# Antibody variants against an acidic helix of 3-dehydroquinate dehydratase

An aspartate near the start of a helix marks this site on 3-dehydroquinate dehydratase, offering its carboxylate to the heavy-chain loops of an antibody Fv. All structures and binding effects described here are model predictions, and experiments might show otherwise.

Target sequence: MTQVIYVLNGPNLNLLGLREPDIYGHDTLDDIAGRLEDRAQELGLEIDMRQSNHEGHLVDWLHEAQAEGARAVLLNAGAFTHTSVALHDAIKAIRIPVIEVHLSNPHRREEFRHKSYVGMAALGTIAGFGANSYLLALEAVAQL

Starting Fv: VH: QITLKESGPTLVKPTQTLTLTCTVSGFSVSEYSVHWIRQPPGKALEWLGVIRSGGGTKYNAAFMSRLTITKDNSKNQVVLTMNNMDPVDTATYYCARKEFLERYFVYWGQGTLVTVSS VL: DIQMTQSPSSLSASVGDRVTITCKASQDISDYLAWYQQKPGKAPKLLIYDATSRFTGVPDRFSGSGYGTDFTFTISSLQPEDIATYFCQQNKRSPWTFGQGTKLEIK

Folding the sequences together gives this model.
């Protein structure tokens, strides 16, 4: 009955808040999950938050989200954002909306981060607001 | 070496408040969530709740009216407080940790048996 | 809440026997299931995660199988050190819930 939002996180995001807080902020994924869960409850939604360093897990979880009838996917694919045709194709293969999420703004970083295979397939992108990028993406999918 | 250790009273009278402390080493409670889980004698483990690295809490609905989890980051300690104890609350109480967003418990304390009787 | 029903509640077997323990979920949990071992007086120890994956350092005589609602934990050749209580945990959705446990003894 309650619709679920899958929040999928790619490689190295398990280290968020533990290293490089000047770049990514002090929030851990655990903190972000809690904030998302609190807001989702107010919206009548449920959060399924996951992280993997493995591309195949993210692909399988995108397929699972559709099979389970998820409302939407929020995807921060980490480095796979810029390299993964597999994630791009998985997003195009499913019928539920996928929002690309980034803590930082990739366009202000290294040249190789300016291309997003995830963004080419995603419904939209929210980036550059730190942990708030996730919360803004949740608000966006709640309006769909 | 990651360790968790529960401490507190082993005997509590009915209606009293139980306070247990989980002292951790090898990681910081400011970086990882800590969970409380109990096991009544001869029964299944019951997840009680979690305090997250940022201090947010989530409780099992069956216990939330009497349960509070707090922490002290500087002492690396998590505290379970459970009001209005009853003999059915007799159990071994554990604190435990997952790896980040994994959904299974890798690190467990040794547990402490709390008996509730007059 | 997702209820986990485990069977049998206790089991006696001989060294070298194949031991099988089952766990049933009240609803589909895909492969989001873990198995733990708890020896008397000791903390629980994770053996299997994601229904079939052995945790680091776990001997290969321990295995798991299943998907959806029906799960099986197997010890292929029981050893004397395997005396313990074994229990499953679903990890698809909070609150995390556990099976009642199977007490395993050597006869």
């Amino acid at each position: 009955m309650t619709q679920v939002i899958y929040v999928l996180n790619g490689p190295n995001l398990n280290l968020l808040g533990l290293r490089e807080p000047d770049i990514y902020g002090h929030d851990t994924l655990d903190d972000i999950a809690g904030r998302l869960e609190d807001r989702a409850q107010e919206l009548g939604l449920e959060i399924d938050m996951r992280q993997s360093n493995h591309e195949g897990h993210l692909v399988d979880w995108l397929h699972e989200a559709q099979a389970e009838g998820a409302r939407a996917v929020l995807l921060n694919a980490g480095a796979f954002t810029h390299t993964s045709v597999a994630l791009h194709d998985a997003i195009k293969a499913i019928r539920i909306p996928v929002i690309e999420v980034h803590l930082s703004n990739p366009h202000r970083r290294e040249e190789f981060r300016h291309k997003s295979y995830v963004g080419m397939a995603a419904l939209g992108t929210i980036a550059g607001f730190g942990a708030n990028s996730y919360l803004l993406a949740l608000e966006a999918v709640a309006q769909l | 070496q990651i360790t968790l250790k529960e401490s507190g009273p082993t005997l509590v009278k009915p209606t009293q408040t139980l306070t247990l402390t989980c002292t951790v080493s090898g990681f910081s409670v400011s970086e990882y969530s800590v969970h409380w889980i109990r096991q009544p004698p001869g029964k299944a483990l019951e997840w009680l709740g979690v305090i997250r690295s940022g201090g947010g809490t989530k409780y099992n609905a069956a216990f939330m009216s009497r349960l509070t989890i707090t922490k002290d980051n500087s002492k690396n300690q998590v505290v379970l407080t459970m009001n209005n104890m009853d003999p059915v609350d007799t159990a071994t109480y554990y604190c435990a940790r997952k790896e980040f967003l994994e959904r299974y418990f890798v690190y467990w304390g040794q547990g402490t048996l709390v008996t509730v009787s007059s | 809440d997702i209820q986990m029903t485990q069977s049998p509640s206790s089991l006696s077997a001989s060294v070298g026997d194949r031991v099988t323990i089952t766990c049933k979920a009240s609803q589909d949990i895909s492969d989001y299931l873990a198995w733990y071992q708890q020896k008397p007086g000791k903390a629980p120890k994770l053996l299997i995660y994601d229904a079939t994956s052995r945790f680091t350092g776990v001997p290969d005589r321990f295995s798991g199988s299943g998907y959806g609602t029906d799960f099986t934990f197997t010890i292929s050749s029981l050893q004397p050190e395997d005396i313990a209580t074994y229990f499953c945990q679903q990890n698809k959705r909070s609150p995390w819930t556990f099976g009642q446990g199977t007490k395993l003894e050597i006869k």

Binder residues carry HC (heavy chain) or LC (light chain) and are numbered sequentially along each chain; unprefixed residues belong to the target. At the start, that aspartate, Asp30, engages HC Ser33, HC Arg52 and HC Ser53, while HC Phe100 and HC Leu101 pack nearby. Each mutant is compared with the parent sequence, the best design up to that point.

## 1. HC E31S

Variant HC E31S has sharply decreased predicted affinity relative to the parent sequence. In CDR-H1, HC Glu31 rests against Leu18. Serine may be too short to cover that leucine, although the mutant yields no reliable complex to inspect.

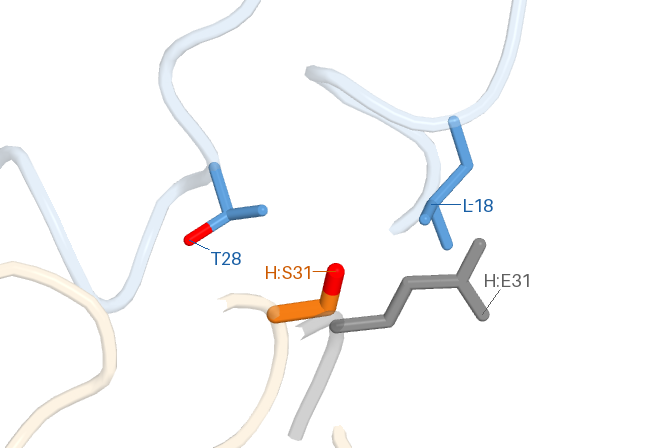
HC E31S near Leu18 and Thr28, with the old side chain gray, the new one orange and target residues blue. Each close-up shows one of several predicted models, with close polar atoms joined by dashes; the description keeps to bonds found in a majority of the models.

## 2. HC R103H

The HC R103H mutation boosts predicted affinity and is carried forward. The CDR-H3 arginine pairs with Asp48 and bonds to the Met49 backbone, but lies close to the positive Arg50. Histidine hydrogen-bonds to Glu37 instead, possibly relieving repulsion. The binder also shifts: HC Arg52 leaves Asp30 and pairs with Asp38, HC Lys98 takes up Asp30, and HC Lys58 reaches Gln41.

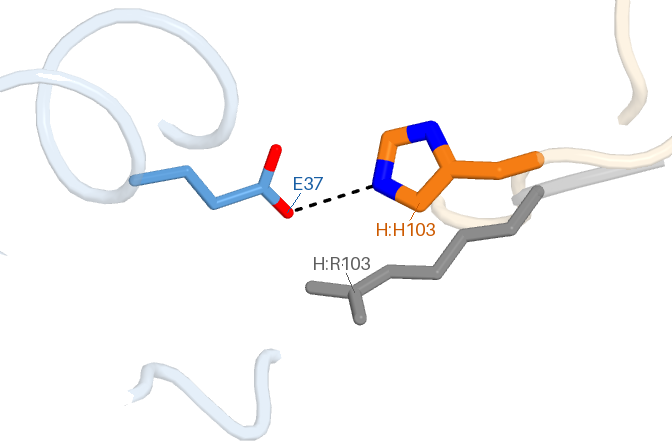
HC R103H near Glu37, with the old binder laid onto the new pose.

## 3. HC L101I

After HC L101I, computed affinity is much lower. This CDR-H3 leucine nestles among Leu29, Asp30, Met49, Arg50 and Gln51, with its backbone bonded to Asp30. Isoleucine gives no dependable pose, suggesting that branching nearer the backbone fits poorly despite similar hydrophobicity.

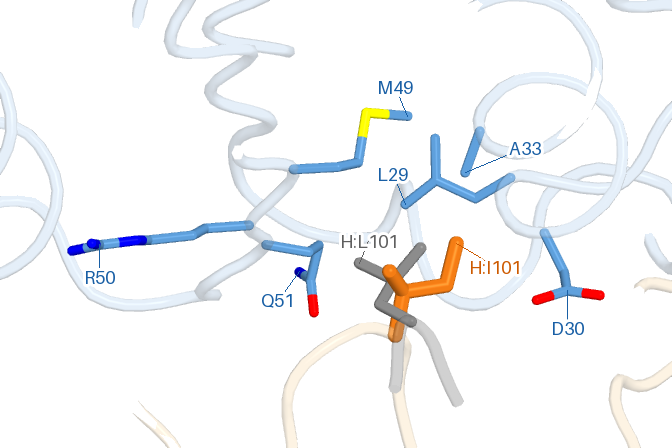
HC L101I among Leu29, Asp30, Met49, Arg50 and Gln51.

## 4. HC E31L + HC R52I

In brief, the prediction for HC E31L + HC R52I is far worse. In the parent sequence, HC Glu31 touches Leu18, while HC Arg52 in CDR-H2 lies over Gly34 and pairs with Asp38. Isoleucine cannot form that salt bridge, but the mutant's placement is uncertain and the swaps cannot be judged separately.

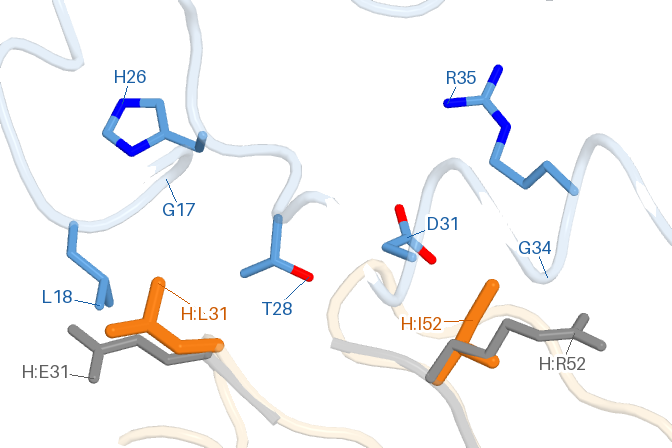
HC E31L + HC R52I near Leu18, Asp31 and Gly34, laid onto the earlier pose.

## 5. LC S94T

In this binder, LC S94T does not appreciably alter predicted binding. The CDR-L3 serine has no persistent contact, whereas threonine hydrogen-bonds to Gln41. That bond may only repay the cost of displacing water, and serine stays.

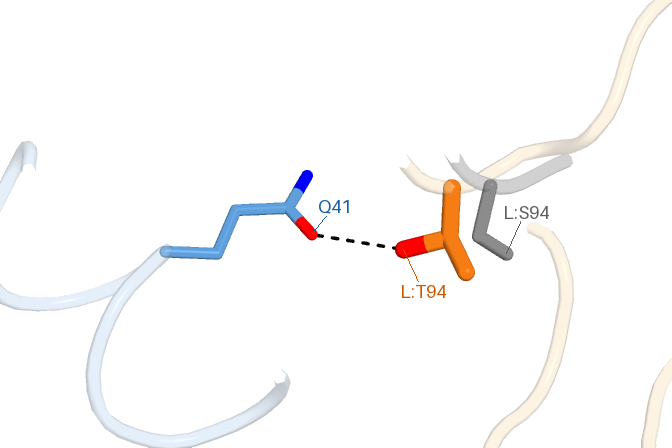
LC S94T beside Gln41.

## 6. LC K92Y + LC R93T

Variant LC K92Y + LC R93T shows greatly decreased modelled affinity. Both original CDR-L3 residues form salt bridges with Glu46, and their neutral replacements leave no trustworthy pose. Lost charge pairing is a plausible cause, though neither swap is isolated.

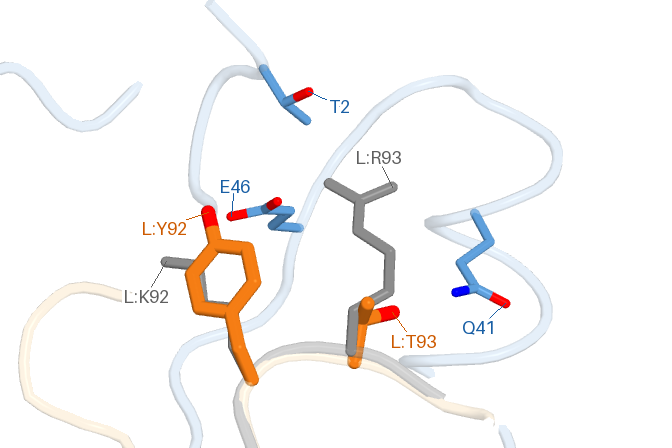
LC K92Y + LC R93T near Thr2, Gln41 and Glu46, laid onto the earlier pose.

## 7. HC R52Y + LC R93Y

The HC R52Y + LC R93Y mutation severely compromises predicted affinity. The arginines pair with Asp38 and Glu46 respectively, while the mutant cannot be placed with confidence. Tyrosine offers bulk without positive charge, probably a poor exchange on this acidic surface at one or both positions.

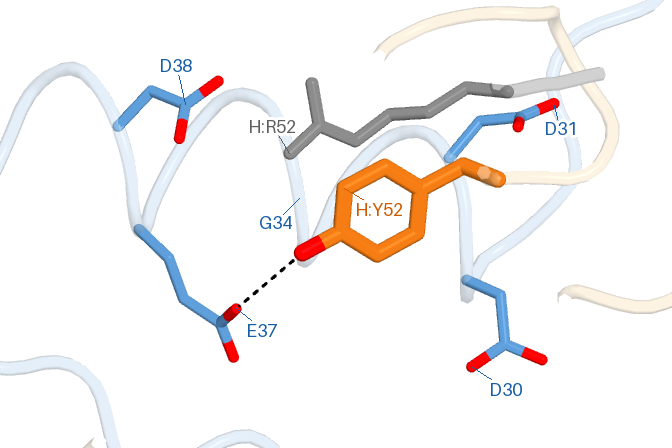
HC R52Y near Asp31, Gly34 and Asp38.

## 8. HC F100I + HC L101Y

After HC F100I + HC L101Y, expected affinity is far lower. HC Phe100 lies against Asn14, Leu29 and Asp30, next to the closely surrounded HC Leu101. Shrinking one side chain while enlarging the other may spoil the fit of CDR-H3, but no credible complex emerges to show how.

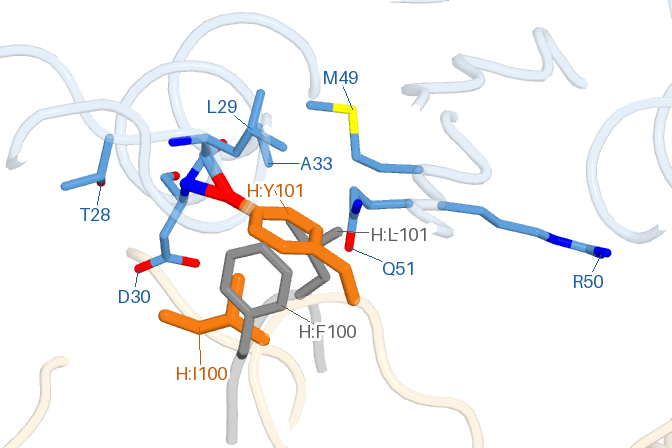
HC F100I + HC L101Y near Leu29, Asp30 and Met49.

## 9. HC F100Y

In a word, the prediction for HC F100Y is neutral. Tyrosine keeps the packing with Asn14 and Asp30 but loses Leu29; elsewhere, HC Lys58 settles against Asp38 and HC Leu101 leaves Gln51. The retained ring appears sufficient, and the parent sequence stands.

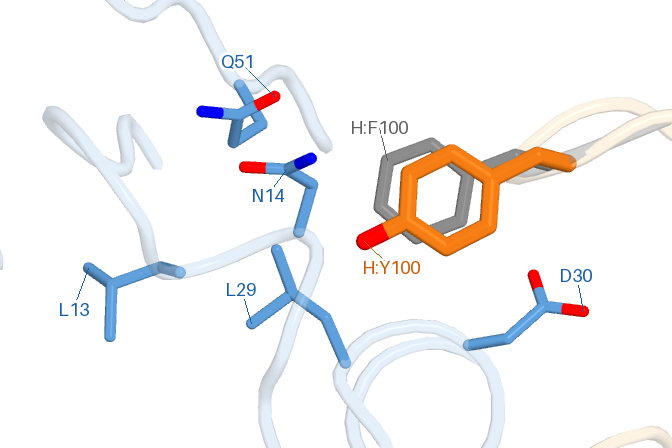
HC F100Y near Asn14, Leu29 and Asp30.

## 10. HC K58R + LC K92N

In this binder, HC K58R + LC K92N strongly reduces predicted binding. HC Lys58 in CDR-H2 engages Asp38 and Gln41, and LC Lys92 pairs with Glu46. The mutant has no well-defined pose; arginine's bulkier tip, the lost light-chain charge or both could be responsible.

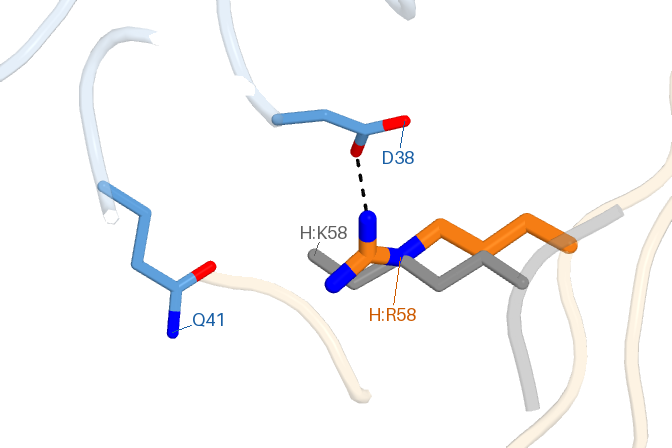
HC K58R near Asp38 and Gln41.

## 11. HC G54A

Variant HC G54A has increased predicted affinity and becomes the parent sequence. The CDR-H2 glycine only grazes Asp31, whereas alanine packs against Asp27 and bonds to Asp31 through its backbone. The HC Ser53 backbone also gains a bond to Asp31, although HC Lys58 loses Gln41 and HC Leu101 loses Gln51. The methyl group may fill a small gap and steady the loop.

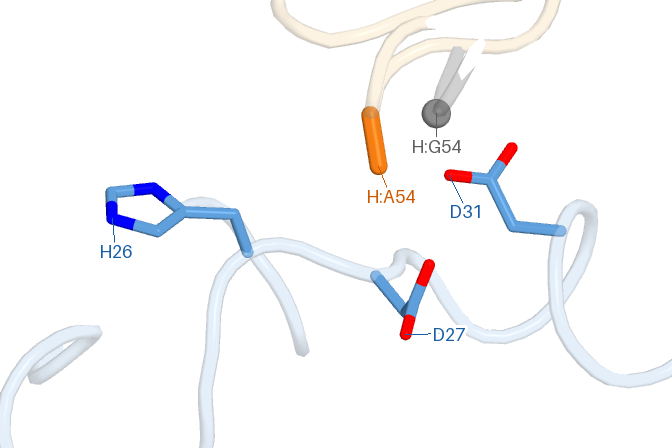
HC G54A near His26, Asp27 and Asp31.

## 12. HC F100N

The HC F100N mutation heavily compromises computed affinity. Phenylalanine covers Asn14, Leu29 and Asp30, while the small, polar asparagine gives no convincing complex. Since tyrosine is tolerated, this position seems to need a broad aromatic face.

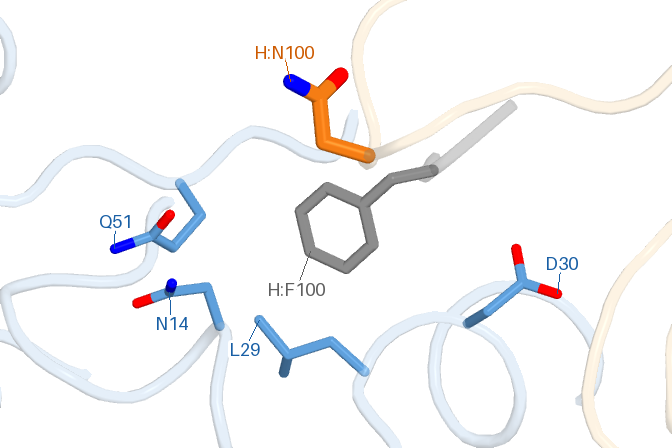
HC F100N near Asn14, Leu29 and Asp30.

## 13. HC H103R + LC S30K

After HC H103R + LC S30K, predicted affinity is higher, and both swaps are carried forward. In CDR-L1, LC Lys30 forms a salt bridge with Glu46 where serine had no lasting contact. The restored HC Arg103 trades histidine's contacts with Glu37 for a bond to the Ile47 backbone. HC Ser33 gains bonds to Asp30 as HC Lys98 releases it.

The arginine no longer crowds Arg50, which may reconcile this result with mutant 2, but neither swap can take sole credit.

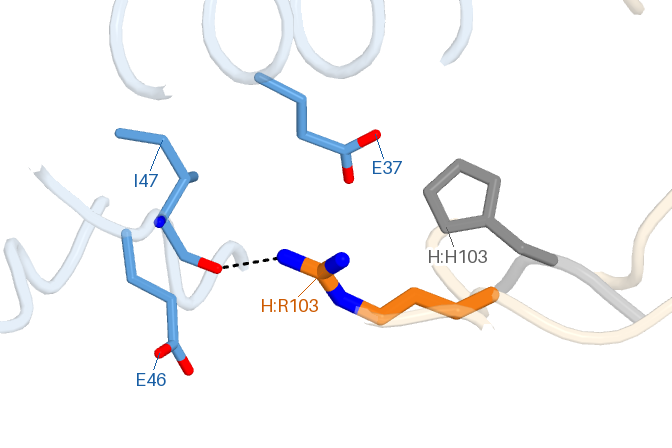
HC H103R near Glu37, Glu46 and Ile47.

## 14. HC V106E

Put briefly, HC V106E is predicted to be far worse. Neither residue at this CDR-H3 position steadily touches the target, yet the pose moves. HC Arg52 loses its salt bridge with Asp38 and HC Ala54 leaves Asp27, while the light chain gains contacts with Glu46 and Asp48. The effect seems indirect, perhaps because a charge disturbs the base of the loop.

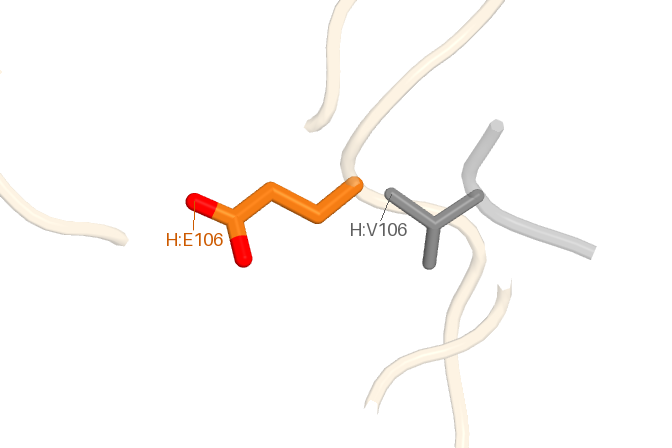
HC V106E, with no target residue close enough to be drawn.

## 15. HC E31S

In this binder, HC E31S reduces predicted binding. Serine merely brushes Leu18 and Thr28, supporting the idea that glutamate's length matters for packing against Leu18. The penalty is smaller than in mutant 1, possibly because the rest of the interface now holds the pose.

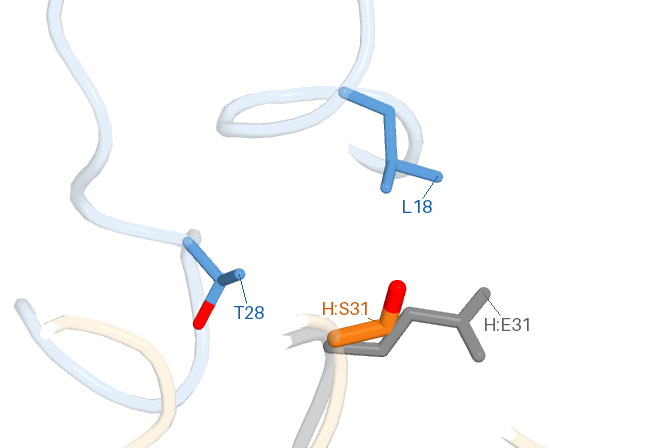
HC E31S beside Leu18 and Thr28.

## 16. HC R52Q

Variant HC R52Q has decreased modelled affinity relative to the parent sequence. Arginine lies along Asp31 and Gly34 and pairs with Asp38; glutamine reaches only Asp31, packing there and bonding to its backbone. The missing salt bridge probably contributes, as may the lost bonds from HC Ser33 to Asp30 and HC Ser53 to Thr28.

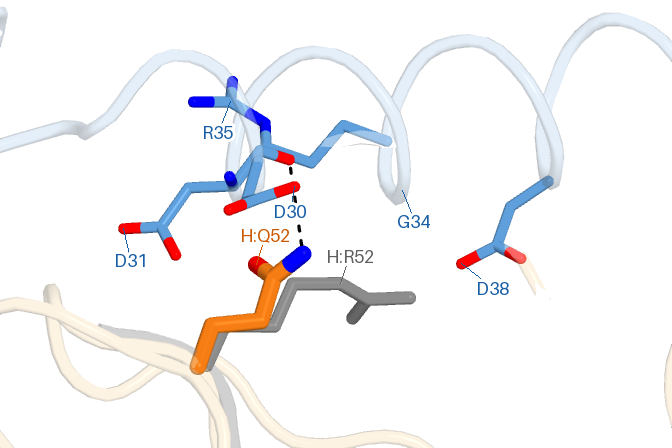
HC R52Q near Asp31, Gly34 and Asp38.

## 17. HC E31Q

The HC E31Q mutation spares predicted affinity, leaving it about level, and is not carried forward. Glutamine keeps the Leu18 packing and adds a backbone hydrogen bond to Thr28. Set against serine, it suggests that reach matters more than charge here.

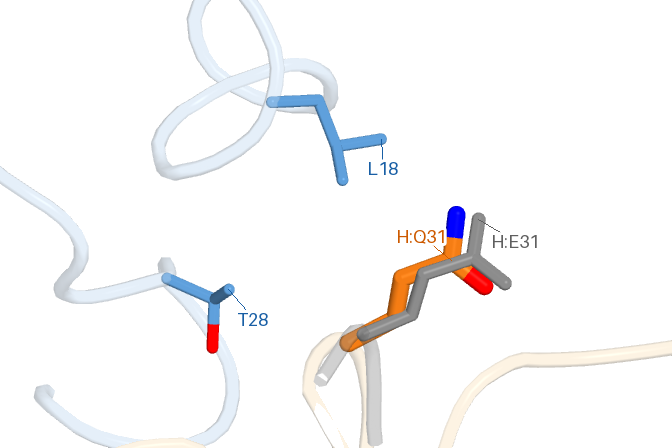
HC E31Q beside Leu18 and Thr28.

## What the target favors

The best design is mutant 13, which differs from the start by HC G54A + LC S30K and ranks far above it, with a confidently predicted interface.

Final Fv: VH: QITLKESGPTLVKPTQTLTLTCTVSGFSVSEYSVHWIRQPPGKALEWLGVIRSAGGTKYNAAFMSRLTITKDNSKNQVVLTMNNMDPVDTATYYCARKEFLERYFVYWGQGTLVTVSS VL: DIQMTQSPSSLSASVGDRVTITCKASQDIKDYLAWYQQKPGKAPKLLIYDATSRFTGVPDRFSGSGYGTDFTFTISSLQPEDIATYFCQQNKRSPWTFGQGTKLEIK

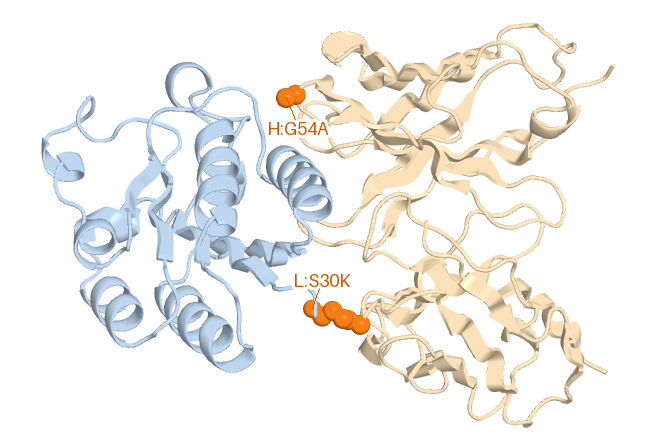
The whole final complex, with the target pale blue, the binder pale orange and the side chains changed by HC G54A + LC S30K as orange spheres.

The predictions favor a closely fitted CDR-H3, with an aromatic ring at HC 100 against Asn14 and leucine at HC 101 among Leu29, Met49 and Arg50. Around it they favor positive side chains facing carboxylates: HC Arg52 and HC Lys58 toward Asp38, and a light-chain residue such as LC Lys30 toward Glu46. Of these, only HC Arg52 is tested alone. Alanine suits HC 54 beside Asp27, and glutamate or glutamine suits HC 31 against Leu18, while the choice at HC 103 appears to depend on the pose.

They disfavor shortening HC 31, removing the ring at HC 100, altering the branching at HC 101, neutralizing the basic residues that face the target, and placing glutamate at HC 106. An extra hydrogen bond alone does not assure better predicted binding.